Engineer: The target is the ribonuclease P protein component from Candidatus Amoebophilus.

Target sequence: MRHTFKAYERLKSEKLIQQLFEQGKMVRDLYPLRLIYLPCNKNIISHHQVLFSVPKKKVKHAVDRNAIKRKMREAYRLHKHLLISRPANPIYFLLAYVYVANDQTTNFEIIQKKVLKGIQQINNVLSRVHF

Starting binder: MDLDFDFDEKLKKDIKKVAKESEMDDEAFKVGVKVAKSYYKRHGKEELNKFLYDLFSAVAEYFDQ

Backbone model:
């Protein structure tokens, strides 16, 4: 299976970012990450869009912030295919992964575990909702 | 955009603090405040206080792209 991450998968719209935070749902128990997500129908977006954020307050040096963002993006790239799909009525997600630890946990294995757990929790919630 | 929406004085102070710590310019700050107002209306003060840093950090990241 090819695991790509294209430029159009980056959340780059002010309107969509506002919609994500206004209407989105938080996923619990993902320390050192937080995840907010919003399921959208195909009329709003035609592919998943994701933002990765490492607050400057938490991680001071740009090189360290970029390393953490790269690990989150790589983990998402490898596991995004597991997001729940509905072929007859496609659902696409707006997502924001935010790093919330004060000290660095740059371990990719921990970040990957929590990125995947976030996807699994989205799937659990949406599997209970009748569309 | 001003901060005279129904934010109390402590919340106004916290918003200014988080925007400074996130190194936001005026444009990013206006969007951050707009998003915070919408979040406040939907979820209330307690929920906004919990996620204030996450919200402003994500807005700042968008403007740094």
């Amino acid at each position: 299976m090819r695991h790509t991450f294209k430029a159009y998968e980056r959340l780059k719209s002010e309107k969509l970012i506002q919609q994500l935070f206004e209407q989105g749902k938080m996923v619990r128990d993902l320390y050192p990450l937080r995840l907010i997500y919003l399921p959208c129908n195909k009329n709003i977006i035609s592919h998943h869009q994701v933002l990765f954020s490492v607050p400057k307050k938490k991680v001071k040096h740009a090189v360290d912030r970029n390393a953490i963002k790269r690990k989150m993006r790589e983990a998402y790239r490898l596991h995004k295919h597991l997001l729940i799909s509905r072929p007859a009525n496609p659902i696409y997600f707006l997502l924001a992964y935010v790093y919330v630890a004060n000290d660095q946990t740059t371990n990719f294995e921990i970040i990957q575990k929590k990125v995947l757990k976030g996807i699994q929790q989205i799937n659990n919630v949406l599997s209970r909702v009748h569309f | 955009m001003d901060l005279d929406f129904d934010f109390d004085e402590k919340l106004k102070k916290d918003i200014k603090k988080v925007a400074k710590e996130s190194e936001m310019d005026d444009e990013a700050f206006k969007v951050g405040v707009k998003v915070a107002k919408s979040y406040y209306k939907r979820h209330g003060k307690e929920e906004l206080n919990k996620f204030l840093y996450d919200l402003f950090s994500a807005v700042a990241e968008y403007f740094d792209q």

Analyst: All structures and outcomes here are computed predictions rather than measurements, so real binding may differ.

Engineer: Does the D54E variant bind the target more tightly than the starting design does?

Analyst: No, it is predicted to bind about as tightly. D54, in the binder's third helix, forms a salt bridge with target R34. Glutamate keeps that bridge and reaches target V98 and V100, which suggests that either acid fits here. The starting design remains the running best.

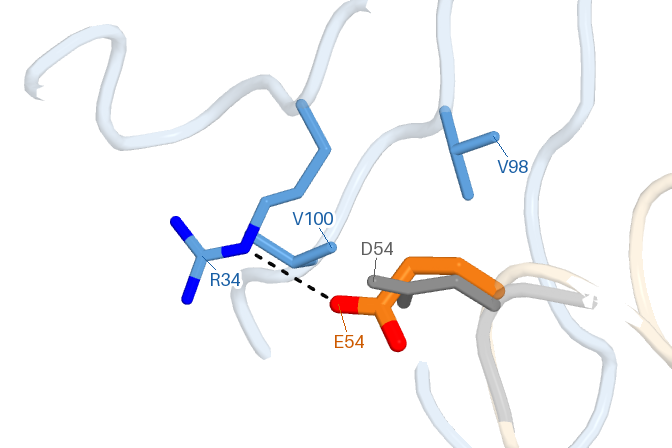
D54E beside target R34, V98 and V100, with the old side chain gray, the new one orange and target residues blue. The close-ups each come from a single predicted structure, whose polar contacts are dashed; some don't hold up in repeat predictions, and the text doesn't count them.

Engineer: Would E21D, S57K and Y62F together disrupt binding?

Analyst: Yes, predicted binding is weaker. Beforehand, binder E21 in the first helix pairs with target K57, while S57 and Y62 in the third helix hydrogen-bond to target S53 and the backbone of target E14, respectively. The variant cannot be placed reliably, so its contacts are unknown and no single change takes the blame. All three are dropped.

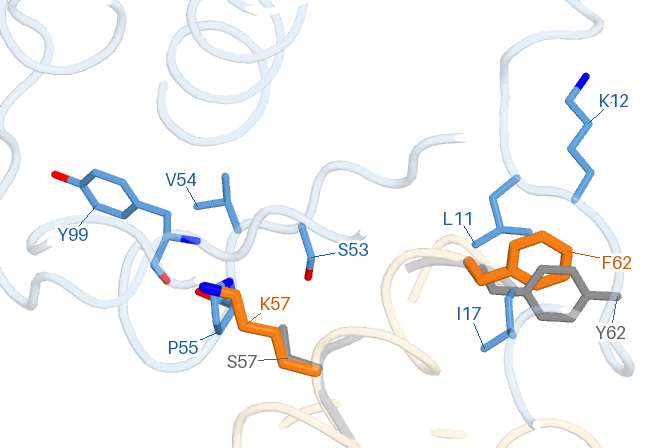
Y62F and S57K laid onto the earlier pose, near target K12, I17, S53 and P55.

Engineer: Is the F51L version a better binder than the running best?

Analyst: No, they are predicted to be on par. F51, in the binder's third helix, rests against target M26 and R34, whereas leucine touches only M26. The ring's extra contact seems dispensable, but with no gain, F51 stays.

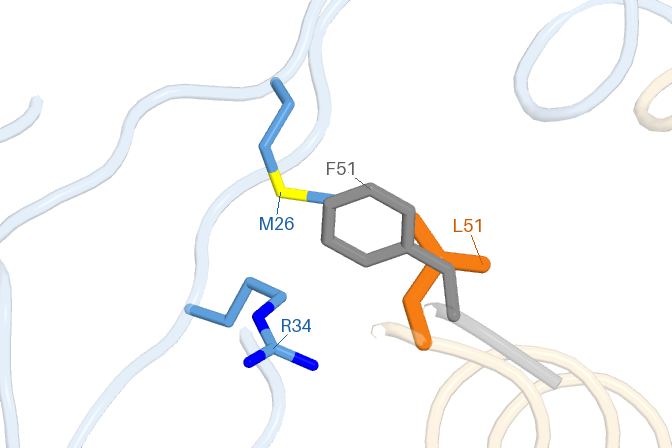
F51L beside target M26 and R34.

Engineer: Does the variant with A58L and E61P bind more tightly?

Analyst: No, it is predicted to bind far less tightly. In the binder's third helix, A58 touches target F21, and E61 lies against target L51 and S53 while pairing with K69. No dependable placement emerges for the variant. Proline removes the charge and may distort the helix, and leucine may crowd the site, but their effects cannot be separated. Neither is kept.

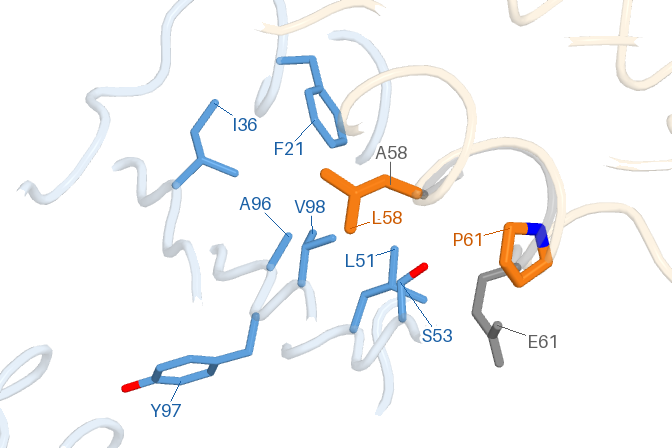
A58L and E61P laid onto the earlier pose, near target F21, L51, S53 and V98.

Engineer: Would S22E disrupt binding to the target?

Analyst: No, it enhances predicted binding. S22, in the binder's first helix, only grazes target K56. Glutamate settles against target P55 and K56 and hydrogen-bonds to the backbone of K56 and K57, while its own backbone also bonds to K56. Its length probably brings this loop within reach, and its charge suits the lysines there. S22E enters the running best.

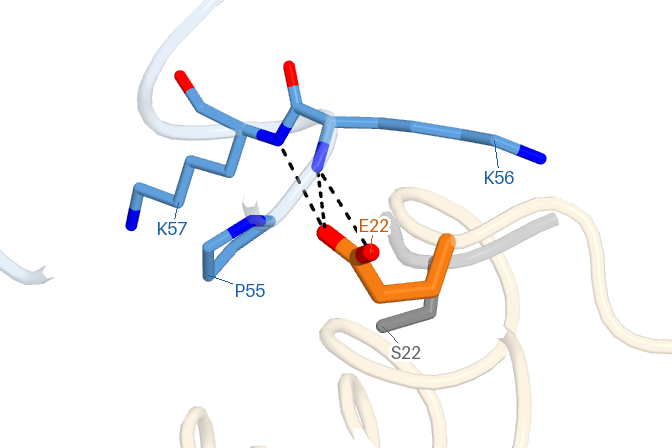
S22E beside target P55, K56 and K57.

Engineer: Is the version with E22Q and E23I a better binder?

Analyst: No, it is predicted to be poorer. Binder Q22 still bonds to the backbone of target K56 but loses the bond to K57. In the adjoining binder loop, I23 touches target K56 without the salt bridge E23 makes. Removing two acids beside a basic loop is a plausible cause, though each one's share is unclear. Both glutamates stay.

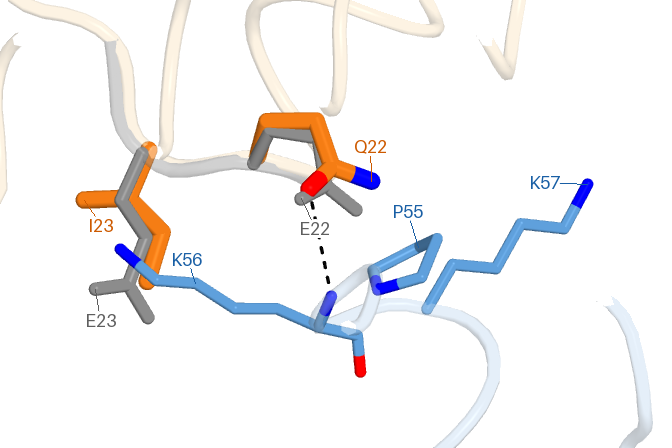
E22Q and E23I beside target P55, K56 and K57.

Engineer: Does combining E22S with D64N give tighter binding?

Analyst: No, predicted binding is far weaker. The changes remove the binder glutamate that holds target P55 to K57 and the third-helix aspartate that pairs with target K56. The variant's position on the target is uncertain. Since the starting design docks with serine at 22, D64N probably adds to the damage. Neither is kept.

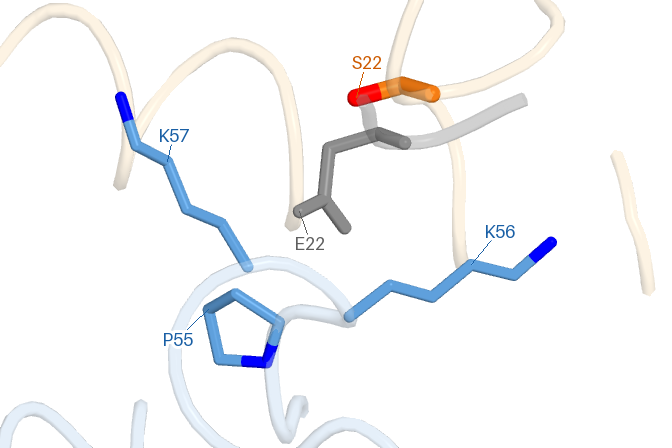
E22S beside target P55, K56 and K57.

Engineer: Would F51N with Y53F disrupt binding?

Analyst: No, modelled binding looks undisturbed. Binder N51 keeps contact with target M26, leaves R34 and hydrogen-bonds to R28. On the same helix, F53 lacks tyrosine's hydrogen bond to target K57 but lies against P55, K57 and K58. The backbone of binder E22 also loses its bond to target K56. Gains and losses may cancel, and the running best is unchanged.

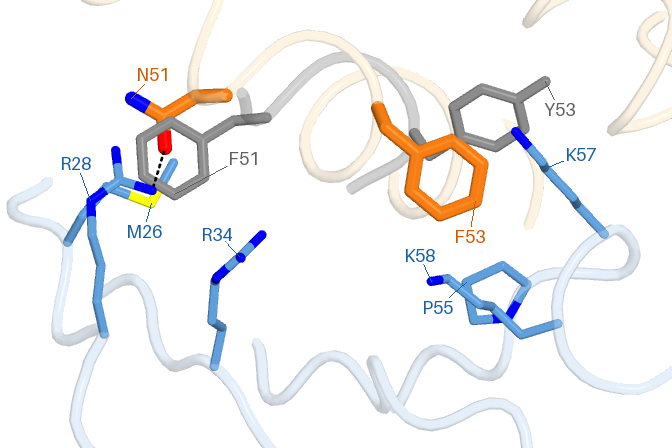
F51N and Y53F beside target M26, R28, R34, P55, K57 and K58.

Engineer: Is the S57E version a better binder than the running best?

Analyst: No, it is predicted to be far poorer. Binder S57 touches target P55 and bonds to S53, on a target strand, through both backbone and side chain. The variant has no trustworthy docked arrangement, but such a close approach probably leaves little room for a long, charged residue. That would also fit the trial containing S57K. Serine stays.

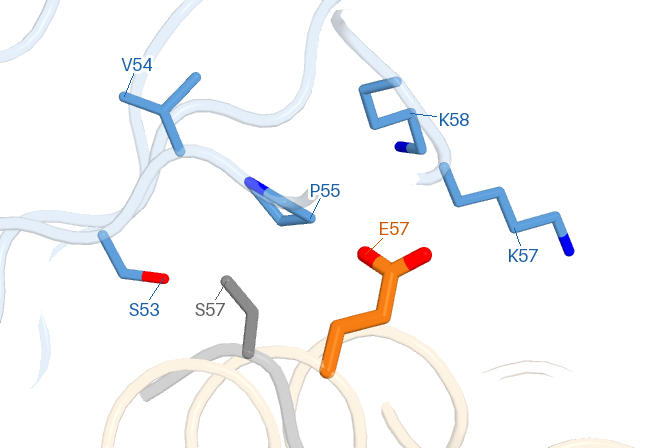
S57E beside target S53, V54 and P55.

Engineer: Does the E22A variant bind more tightly?

Analyst: No, it is expected to bind less tightly. Alanine makes no lasting contact with the target, giving up glutamate's packing and hydrogen bonds along target P55 to K57. As with serine, the side chain seems too short to engage that loop. Binder E22 stays.

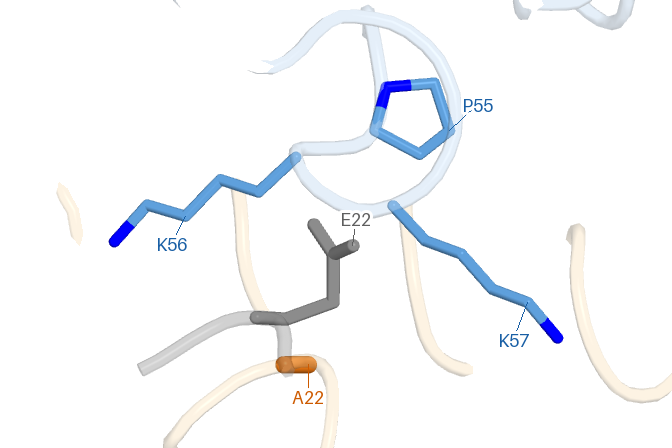
E22A beside target P55, K56 and K57.

Engineer: Would D54N disrupt binding to the target?

Analyst: Yes, predicted binding suffers. Asparagine keeps the contact that binder D54 now makes with target V98, but loses the salt bridge to R34. Elsewhere, binder E47 pairs with target R28 and binder K50 no longer sits close to that like charge, apparently without compensating. Since glutamate is tolerated at 54, the negative charge seems to be what matters. D54 stays.

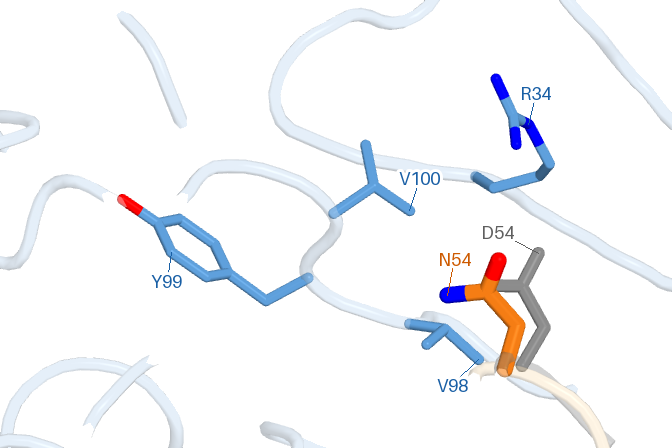
D54N beside target R34, V98, Y99 and V100.

Engineer: Is the L55I version a better binder?

Analyst: Yes, it is predicted to be the better binder. Both residues press on target F21 from the binder's third helix, so the local contacts do not explain the gain, though isoleucine's branching may fit the ring better. Elsewhere, binder E47 gains a salt bridge to target R28, and binder R42 loses a bond to the backbone of target E22. L55I is carried forward.

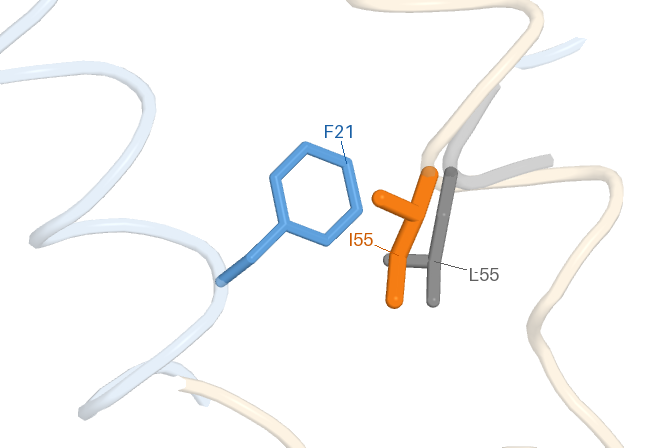
L55I beside target F21.

Engineer: Does the E61M variant bind more tightly than the running best?

Analyst: No, less tightly in the prediction. Binder E61 lies along target L51, F52 and S53 and forms a salt bridge with K69. Methionine touches target S53, V54 and K69 but has no charge to pair with the lysine, which likely explains the loss. Binder R42 regains its bond to the backbone of target E22, yet E61M is dropped.

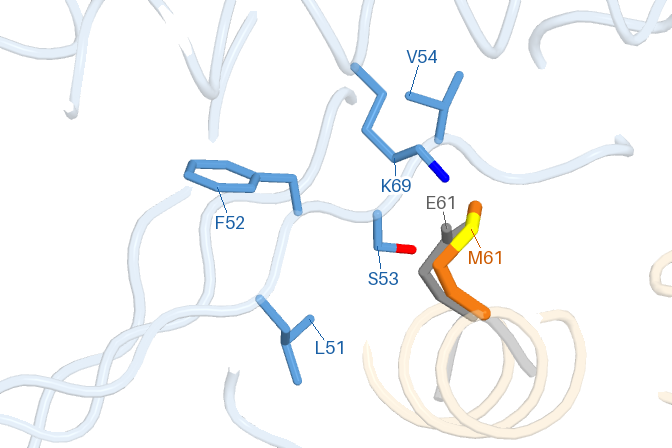
E61M beside target L51, F52, S53, V54 and K69.

Engineer: Would E23Y with K50A disrupt binding?

Analyst: No, predicted binding is about the same. Binder Y23 touches target K56 but loses the salt bridge. In the binder's third helix, K50A removes a positive charge near target R28 and leaves only a faint contact with R34. Binder S38 switches its hydrogen bond from target E22 to Q18, and binder R42 bonds to the backbone of target E22. Reduced repulsion may offset the lost bridge. Neither change is kept.

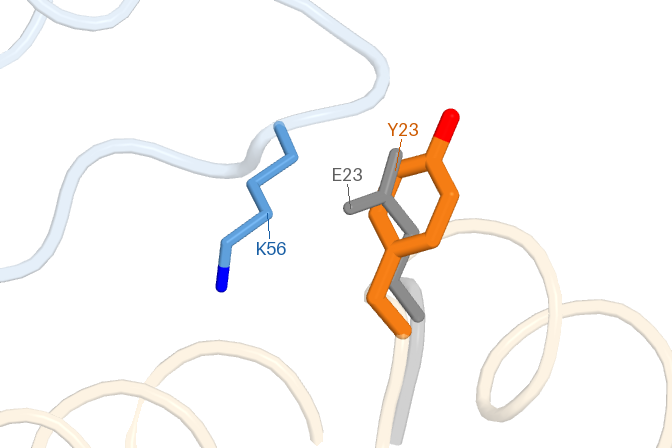
E23Y beside target K56.

Engineer: Is the A58P version a better binder?

Analyst: No, it is modelled as a poorer one. Proline adds target L51 and S53 to alanine's contact with F21. Among other shifts, however, binder E61 loses touch with target L51, and binder S38 loses its bond to target E22. Proline cannot donate a backbone hydrogen bond, so strain in the helix may outweigh the added packing. A58 stays.

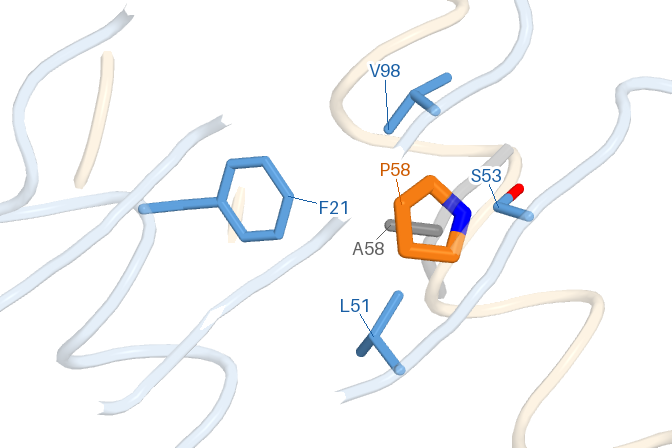
A58P beside target F21, L51, S53 and V98.

Engineer: Does the variant with S57A and A58V bind more tightly?

Analyst: Yes, it is predicted to bind more tightly. Binder A57 loses serine's side-chain bond but keeps the backbone bond to target S53 and the contact with P55. Binder V58 reaches target I17 and L51 as well as F21, plausibly filling this hydrophobic patch better. Binder S38 and H43 gain bonds to target Q18 and the F21 backbone, while binder K34 leaves target Q18 and binder E47 loses its bridge to target R28. Neither change can be credited alone, and both are carried forward.

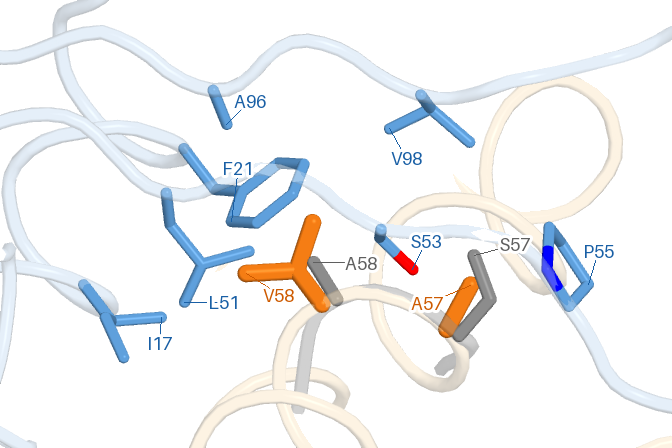
A58V and S57A beside target I17, F21, L51, S53 and P55.

Engineer: Would R42K, Y53G and Y62L together disrupt binding?

Analyst: No, they enhance predicted binding. In the binder's second helix, R42 only brushes target E22 and Q23, and lysine brushes just E22. Binder G53 gives up tyrosine's contact with target K57. Binder L62 stays against target K12, E14 and I17 but leaves S13, and binder K50 comes near the like charge of target R28. These contacts do not explain the gain or single out a change. All three are kept.

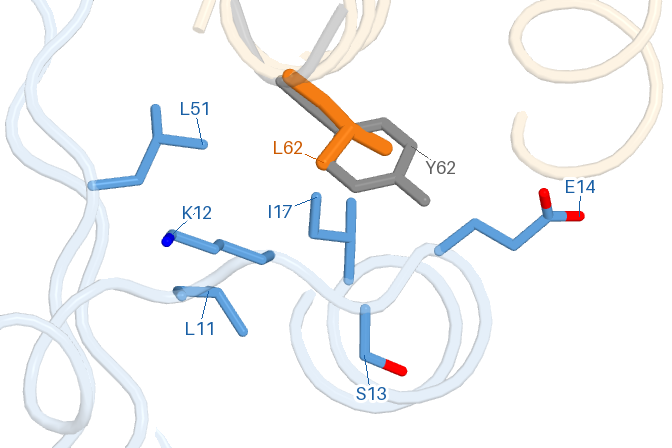
Y62L beside target K12, S13, E14 and I17.

Engineer: Which design is best overall?

Analyst: The one carrying S22E, R42K, Y53G, L55I, S57A, A58V and Y62L. It is predicted to bind far better than the start, with a confidently modelled interface.

Final binder: MDLDFDFDEKLKKDIKKVAKEEEMDDEAFKVGVKVAKSYYKKHGKEELNKFLGDIFAVVAELFDQ

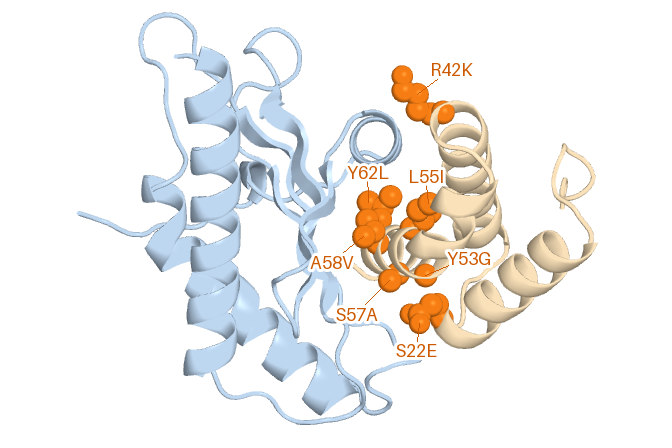
The final complex, with the target pale blue, the binder pale orange and side chains that differ from the start as orange spheres.

Engineer: What does this target want from a binder?

Analyst: The predictions favor acids around a hydrophobic center. Binder E21, E22, E23 and D64 engage the target loop from P55 to K57, with glutamate at 22 reaching its backbone. Binder position 54 favors either acid opposite target R34, and position 61 favors glutamate opposite target K69.

At the center, they favor binder I55 against target F21, and A57 together with V58, which preserves the backbone bond to target S53 while covering I17, F21 and L51. Binder L62 borders that patch, and the second helix adds packing on target F21 and hydrogen bonds to target Q18 and E22. Binder positions 51 and 53 appear tolerant.

The predictions argue against long, charged residues at binder position 57, short ones at 22, proline within the third helix, and neutralizing 54, 61 or probably 64.